Designing a minibinder against a Peniophora thioesterase domain-containing protein

The target is a thioesterase domain-containing protein from an unclassified Peniophora, possibly a single domain of it: MSDDSEEPDVPLPPGYAPLEAKERVARLLSIIWYGNDQGFALPVAKRISVTDVTIEEKKDAPGKTETTLVCELDVQKDMVNAYDSLHGGASAYLVDVCSSLALAAAGKLNSVSQALNVVYHAPAPLGSHLRIMNWTITVGSRVMSTRTEIWDATGGRLVATGIHIKMEPSAAKL

The starting design is a minibinder of 65 residues: STFRRILEDALEDDLSVEEFREIIKEEARRIIENNSDEEEVERELRRLLNVLYIFEYKKNKVVIF

In silico complex, binder last:
């Protein structure tokens, strides 16, 4: 029996951004969800929903844009520590993946991590609804930087903040 | 399963990205010609586009993280 629900369905994210930016997000999601059946933390990745993509010109830098991308998911058993709270490593993984989706929207589909800095502010218990907000800081030809905030939307509490520095893969010879 | 089969056959046959794009273009034409429902056509074309993205990734093997 054929199951059409197994087709690679990736929706376009909503938000105030050009179609091309939303397409780049969908393209990266399709690779994350379907590109490797043995992908790192694949069950967590498949639960990520991109609920907004917004690209706006920066007030203080005419001709420069800022991309904002929001991801949401619930904390489940496969992402908690021994105290049933969001694992610090899972937080770092979410910063990594979700900030990369923001860079995809901004035009950088392929990049290699140079630095991933995470500061932990509060626990997020099992069952919490996470809202993960990502902003591009710089989107240069070789180096890109983003910031991320992970919020427990249920409790209105900041869980973690992250800075992610990535580089152009051509320096790594793709 | 139609999209999955197209992808699997192309990978097994070791098609180039250019060859696969031609297959995708022909399939897109068939979807447009065989269906007058605009919403269904858009949905099907999006699924087809996702198949192309997966193929390109598997052929080129880029690092994402």
């Amino acid at each position: 029996m054929s199951d059409d629900s197994e087709e690679p369905d990736v929706p376009l994210p909503p938000g105030y951004a050009p179609l091309e930016a939303k397409e780049r997000v969908a393209r990266l999601l399709s690779i994350i969800w379907y590109g490797n059946d043995q992908g790192f933390a694949l069950p967590v990745a498949k639960r990520i929903s991109v609920t907004d993509v917004t690209i706006e010109e920066k007030k203080d830098a005419p001709g420069k844009t800022e991309t904002t991308l929001v991801c949401e998911l619930d904390v489940q058993k496969d992402m908690v520590n021994a105290y049933d709270s969001l694992h610090g490593g899972a937080s770092a993984y979410l910063v990594d993946v979700c900030s990369s989706l923001a860079l995809a929207a901004a035009g950088k589909l392929n990049s290699v991590s140079q630095a991933l800095n995470v500061v932990y502010h509060a626990p997020a218990p099992l069952g919490s609804h996470l809202r993960i907000m990502n902003w591009t800081i710089t989107v240069g030809s070789r180096v890109m930087s983003t910031r991320t905030e992970i919020w427990d939307a249920t409790g209105g509490r900041l869980v973690a903040t992250g800075i992610h520095i990535k580089m152009e893969p051509s320096a790594a010879k793709l | 399963s139609t999209f999955r089969r197209i992808l699997e056959d192309a990978l097994e046959d070791d098609l180039s990205v250019e060859e696969f794009r031609e297959i995708i273009k022909e399939e897109a034409r068939r979807i447009i010609e065989n269906n007058s429902d605009e919403e269904e056509v858009e949905r099907e074309l999006r699924r087809l586009l996702n198949v192309l993205y997966i193929f390109e990734y598997k052929k080129n093997k880029v690092v994402i993280f």

The site combines an acidic loop near the target's N-terminus, from E6 to L12, with a helical surface running from E23 to G35. The starting binder lays its third helix across both. Its first helix meets target E6 and E7, and its C-terminal loop reaches target L28, I31 and N110. All structures and effects on binding described here come from computational prediction, with no experiment behind them. Each round makes one or two replacements in the baseline, the best design so far, and is judged against it.

Round 1. What does Y57M, in the binder's third helix, do?

Result: It is predicted to impair binding. Y57 packs against target I31 and G35, and with methionine there the binder has no reliable placement. Glycine leaves room on a helix surface, and a flat ring may cover that space better than a thin, flexible chain.

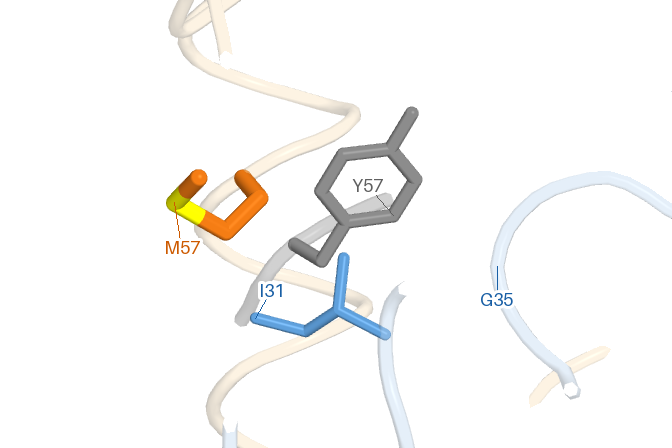
Y57M beside target I31 and G35, with the old side chain gray, the new one orange and target residues blue. Only one of the repeated predictions is pictured each time, with dashes for its possible hydrogen bonds; only those that persist from model to model count as bonds in the text.

Round 2. How does Y53R, one turn earlier on that helix, fare?

Result: The prediction is impaired binding. Y53 hydrogen-bonds to target E23 and lies against target R27, whereas the variant yields no trustworthy complex. Arginine could in principle pair with E23, but it gives up the ring and brings a positive charge close to R27.

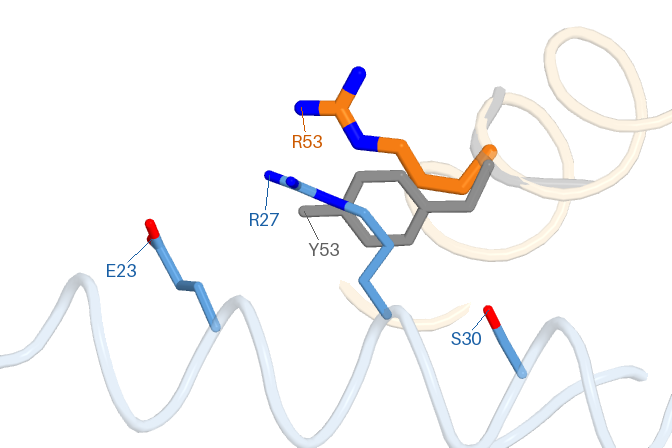
Y53R with target E23, R27 and S30.

Round 3. What follows from R46K, which keeps a positive charge in the third helix?

Result: This replacement is predicted to impair binding. R46 forms a salt bridge with target E23 and rests on target L12; with lysine, the binder's position becomes uncertain. Charge alone appears insufficient, perhaps because arginine's longer reach and flat guanidinium group let it serve both partners.

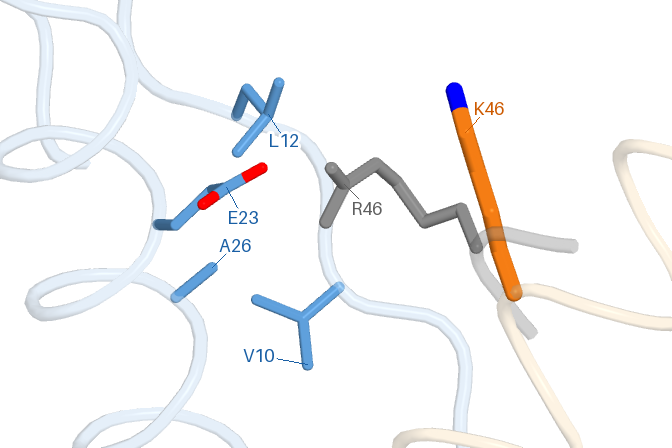
R46K among target V10, L12, E23 and A26.

Round 4. What happens when R46M and E56W are made together?

Result: Binding is predicted to be impaired. In the baseline, these third-helix residues form complementary salt bridges, R46 with target E23 and E56 with target R27. Neither methionine nor tryptophan can supply such a bridge, and no dependable binding arrangement emerges. The two replacements' shares in the loss cannot be separated.

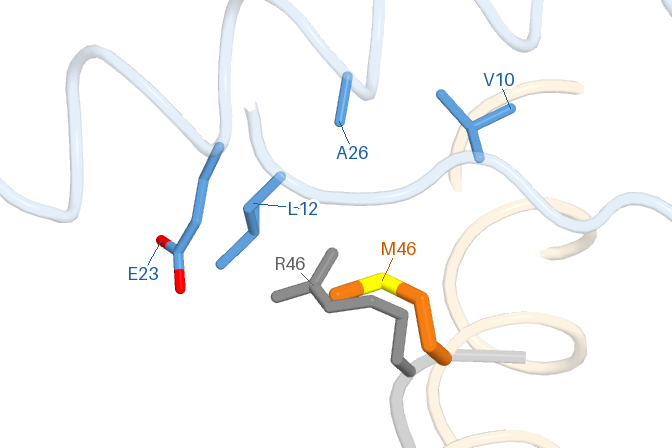
R46M with target V10, L12, E23 and A26.

Round 5. What is the effect of Y53F with I64V?

Result: The pair is predicted to impair binding, and the complex cannot be modelled with confidence. Phenylalanine lacks the hydroxyl that Y53 offers target E23. Valine shortens the side chain with which I64, in the binder's C-terminal loop, contacts target L28 and I31. Either small subtraction could be responsible.

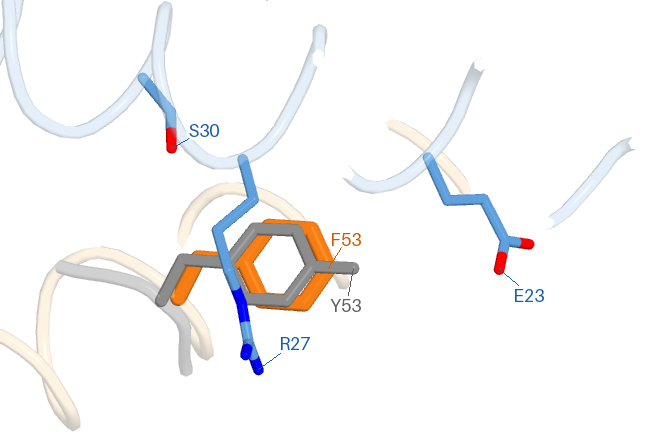
Y53F near target E23, R27 and S30.

Round 6. How does the design respond to L49K in the third helix?

Result: L49K is predicted to improve binding greatly, and it enters the baseline. Both the leucine and the lysine only graze target E23, so direct contacts do not explain the size of the gain. A plausible inference is that a positive charge suits the neighbourhood of this glutamate better than a hydrocarbon does, even without a close pairing.

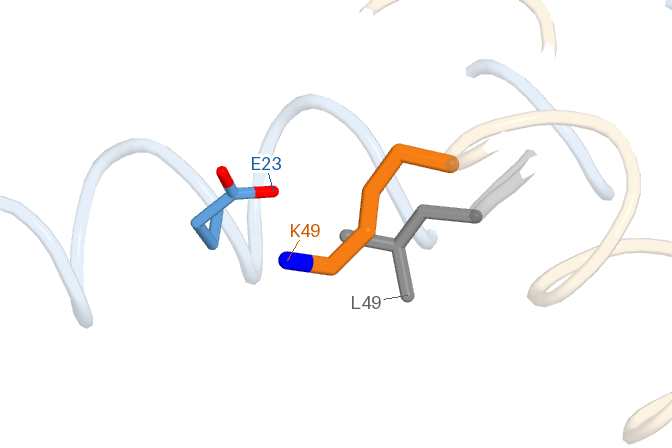
L49K next to target E23.

Round 7. What comes of combining R46D and I54V?

Result: A large impairment of binding is predicted, with no reliable placement for the binder. Aspartate puts a short, negative side chain where R46 pairs with target E23 and contacts target L12. Valine trims I54, which now lies against target S30 and Y34. The charge reversal is the likelier cause, given round 3, but this pair cannot establish that.

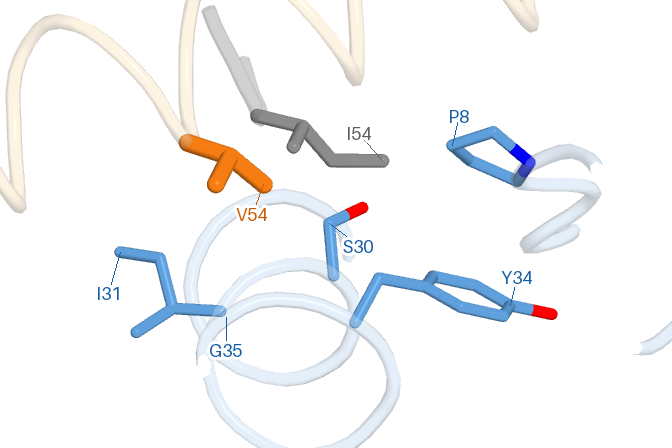
I54V with target P8, S30, I31, Y34 and G35.

Round 8. What does R21F, in the binder's second helix, do?

Result: It is predicted to impair binding. Neither residue keeps a consistent contact with the target. Elsewhere, binder R47 leaves target E7, while binder R46 gains contact with target V10, binder Y53 with target S30, and binder R4 makes a backbone hydrogen bond with target E7. These mixed shifts do not account for the loss.

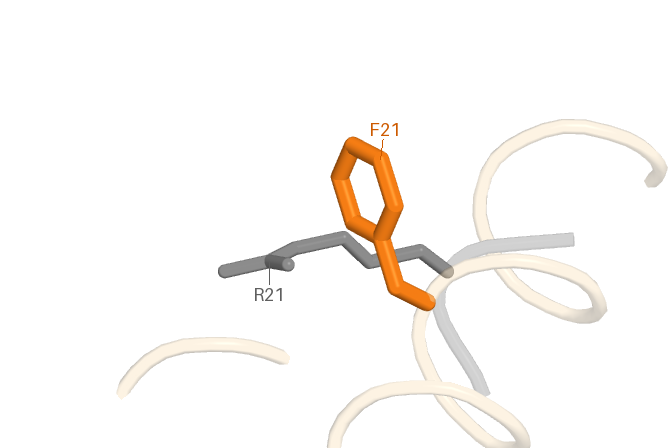
R21F, with no target residue close enough to be drawn.

Round 9. What is the outcome of V51I in the third helix?

Result: The slightly larger side chain is predicted to impair binding. It packs on target P8, as valine does, but its neighbours rearrange. Binder R46 leaves target E23 and L12 for D9 and P11, and binder N50 loses its hydrogen bond to the P8 backbone. The extra bulk may nudge the target's loop out of its preferred fit.

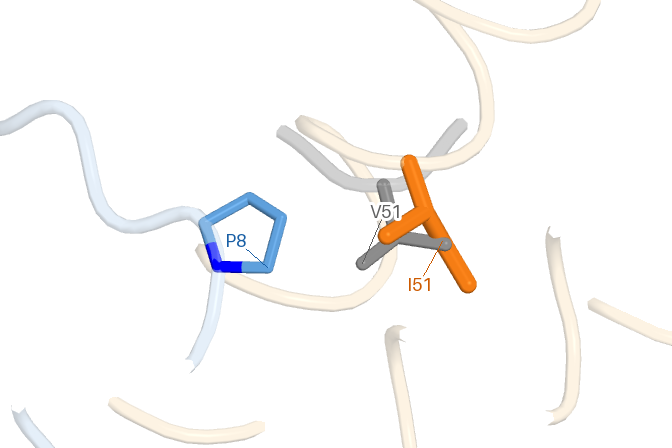
V51I against target P8.

Round 10. How does F65W, at the binder's C-terminus, compare?

Result: Predicted binding is essentially unchanged, and the baseline keeps F65. Phenylalanine contacts target I32 and S100. Tryptophan retains I32, gives up S100 and makes a backbone-to-backbone hydrogen bond with target S111. A different set of contacts need not be a better one.

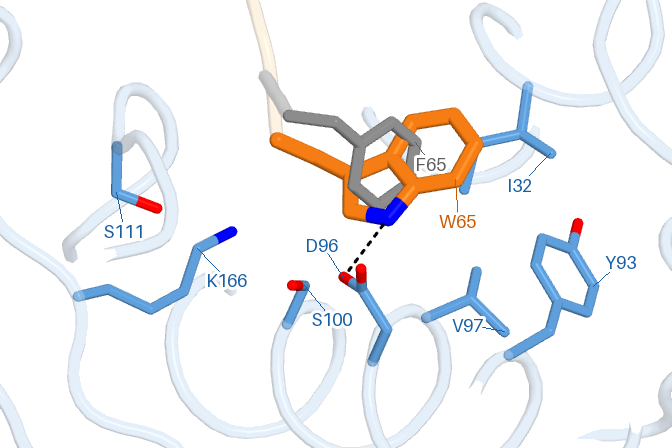
F65W with nearby target residues including I32, S100 and S111.

Round 11. What follows from K58R, late in the third helix?

Result: The model predicts that it impairs binding. K58 brushes target Y34 and G35, and arginine brushes only G35. Binder R4 and Y53 pick up contacts with target E7 and S30, respectively, to no overall benefit. Such marginal changes leave the cause unclear.

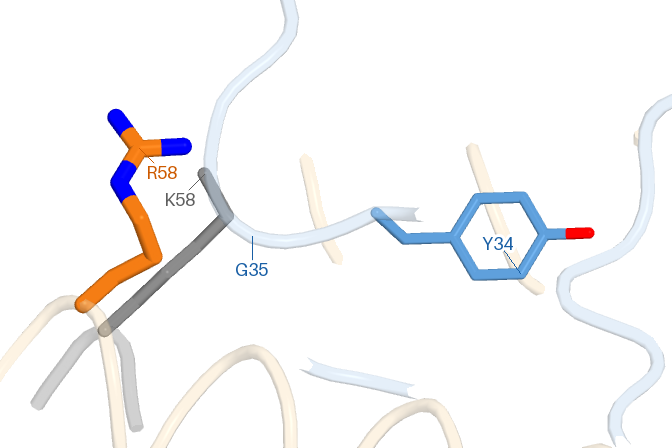
K58R near target Y34 and G35.

Round 12. What happens with E56K and I64M together?

Result: They are predicted to impair binding severely, leaving no credible complex. E56K turns the salt-bridge partner of target R27 into a like charge. I64M puts a flexible chain where branched isoleucine packs on target L28, I31 and L109. Repulsion from R27 is a reasonable suspect, although neither replacement is tested alone.

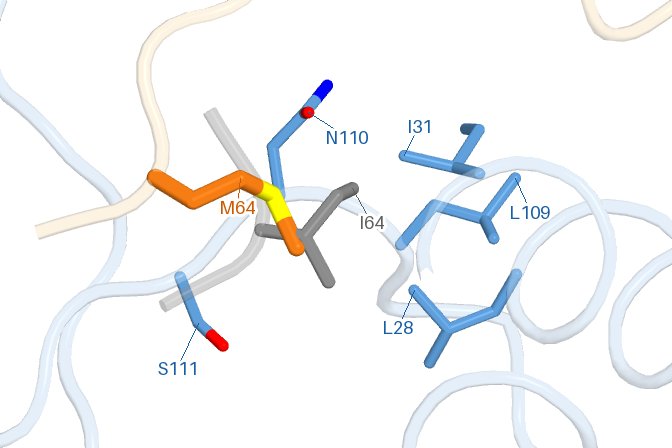
I64M, laid onto the earlier design's pose, with target L28, I31, L109, N110 and S111.

Round 13. How does Y57R fare?

Result: Binding is predicted to be strongly impaired. Tyrosine's packing on target I31 and G35 gives way to an uncertain placement of the whole binder. This nonpolar patch offers arginine no opposite charge. Together with methionine in round 1, the outcome suggests that a long, flexible chain cannot stand in for the ring.

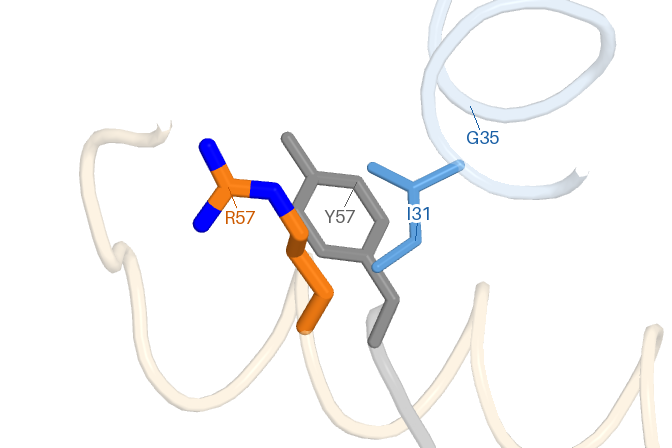
Y57R beside target I31 and G35.

Round 14. What is the effect of R21F with I54V?

Result: The combination is predicted to improve binding, and both replacements join the baseline. F21 still has no lasting target contact, and V54 packs on target S30 and Y34 just as isoleucine does. Binder R47 gains contact with target P8 and loses its salt bridge with target D4, while binder F3 loses a backbone hydrogen bond with target E7.

R21F alone is unfavorable on the same baseline in round 8, so adding I54V makes the difference, at least when F21 is present. The smaller side chain may let the helix settle more comfortably. This also points to R46D as the main problem in round 7.

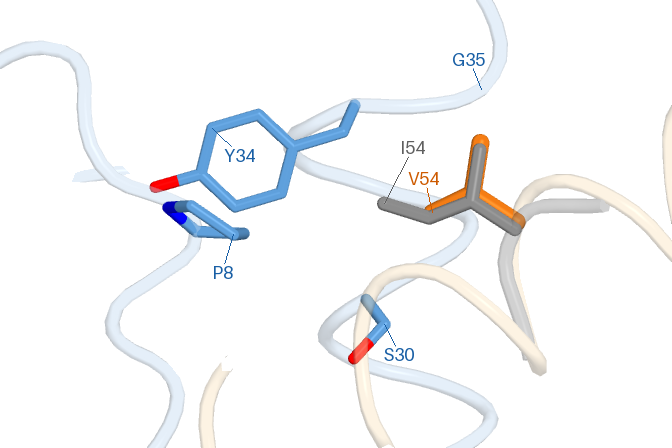
I54V among target P8, S30, Y34 and G35.

Round 15. What does R4F, in the binder's first helix, do?

Result: It is predicted to improve binding and is carried forward. In the baseline R4 packs only on target E6, whereas phenylalanine contacts E6, E7, P8 and Y34, spanning the target's loop and helix. Binder R47 gains a hydrogen bond to the P8 backbone but loses its salt bridge with target D9. Binder N50 and K58 lose their hydrogen bonds to the backbones of target P8 and G35, respectively. The ring's broader packing apparently outweighs these losses.

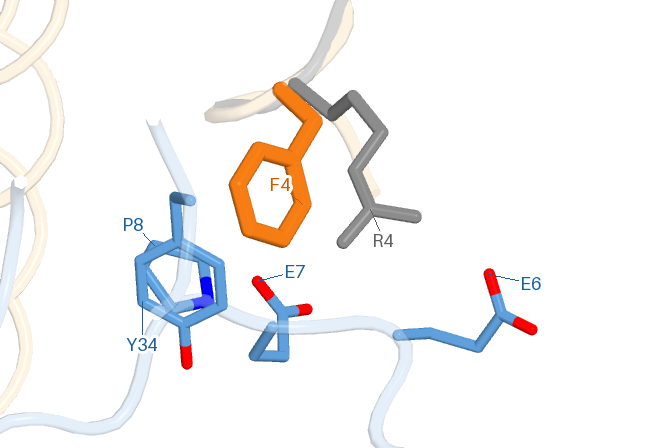
R4F with target E6, E7, P8 and Y34.

Round 16. What comes of R46Y?

Result: The replacement is predicted to impair binding heavily. R46 by now lies along target V10, P11 and L12 while bridging to E23, and the tyrosine variant cannot be placed reliably. A ring offers packing surface but no positive charge. Every replacement tried here fits the inference that the site favors arginine's charge and shape together.

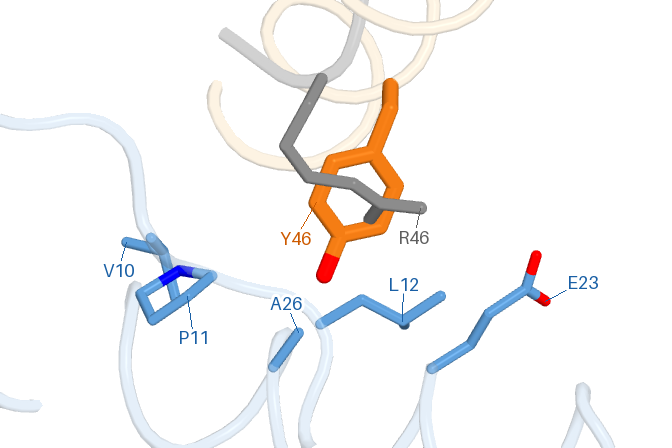
R46Y near target V10, P11, L12, E23 and A26.

Round 17. How does the design respond to V51K?

Result: Predicted binding is sharply impaired. V51 rests on target P8, but lysine finds no stable contact. Binder F3 and F4 also come off P8, and neither a new salt bridge from binder R47 to target D9 nor F3 reaching target Y34 compensates. With round 9, this suggests that the nonpolar cluster around the proline needs a compact side chain at position 51.

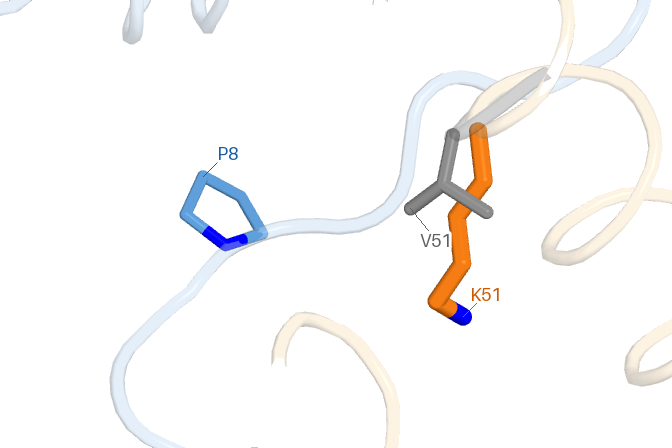
V51K beside target P8.

Round 18. What is the outcome of Y53S?

Result: Serine is predicted to impair binding greatly. Y53 covers target A26, R27 and S30 and hydrogen-bonds to E23. S53 touches and hydrogen-bonds to R27 but reaches none of the others, and binder R46 loses its bridge to E23 as well. New backbone hydrogen bonds from binder T2 and K58 do not offset this. The hydroxyl seems to need the ring that carries it out to E23.

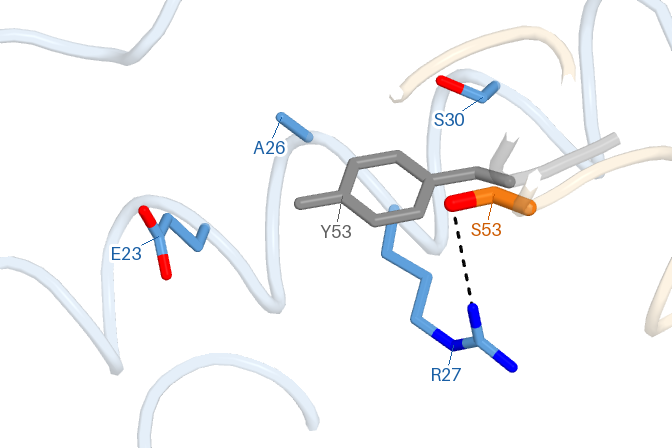
Y53S with target E23, A26, R27 and S30.

Round 19. What follows from F4E together with Y53S?

Result: This pair is predicted to impair binding severely, and no dependable complex is found. F4E removes the ring lying on target E6, E7, P8 and Y34 and sets a negative charge beside an acidic loop. Y53S removes the ring lying on target A26, R27 and S30. Since Y53S is already very unfavorable alone, the cost of F4E remains uncertain.

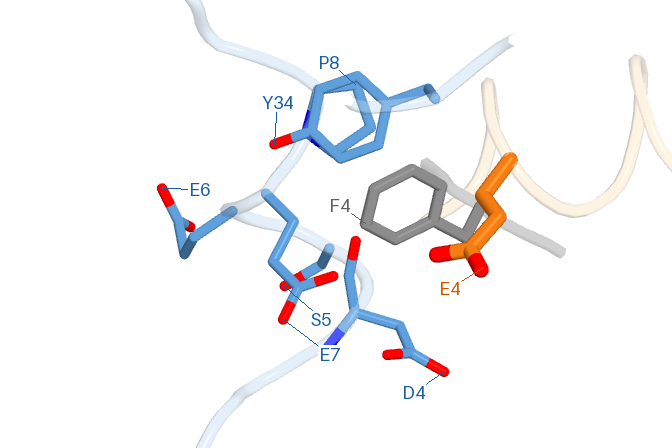
F4E with target D4, S5, E6, E7, P8 and Y34.

The best design overall comes from round 15. It carries R4F, R21F, L49K and I54V, has a confidently modelled interface and is predicted to bind far better than the start. Its sequence is: STFFRILEDALEDDLSVEEFFEIIKEEARRIIENNSDEEEVERELRRLKNVLYVFEYKKNKVVIF

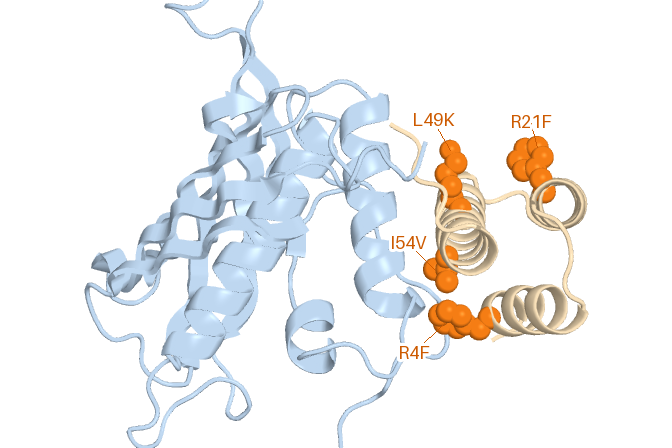
The whole final complex, with the target pale blue, the binder pale orange and side chains that differ from the start as orange spheres.

The predictions favor a binder whose third helix matches the charges on the target's helix. Target E23 takes salt bridges from binder R46 and, in the final model, K49, plus a hydrogen bond from Y53. Target R27 pairs with binder E56, so an acidic residue looks preferable there, although position 56 is changed only alongside other replacements. Tyrosines are favored at binder position 53, over target A26, R27 and S30, and at 57, over I31 and G35.

Around target P8 and Y34, the predictions favor close nonpolar packing: phenylalanine at binder position 4, next to F3, and compact valines at 51 and 54, the latter supported only in company with F21. Binder R47 and N50 add hydrogen bonds to the backbone of the target's loop. F21 has no demonstrated benefit of its own, and the binder's C-terminal loop is not among the final model's main contacts.

The changes to avoid, by these predictions, are replacing R46 even with lysine, exchanging either interface tyrosine for a small or flexible residue, adding bulk or charge at position 51, and swapping K58 for arginine.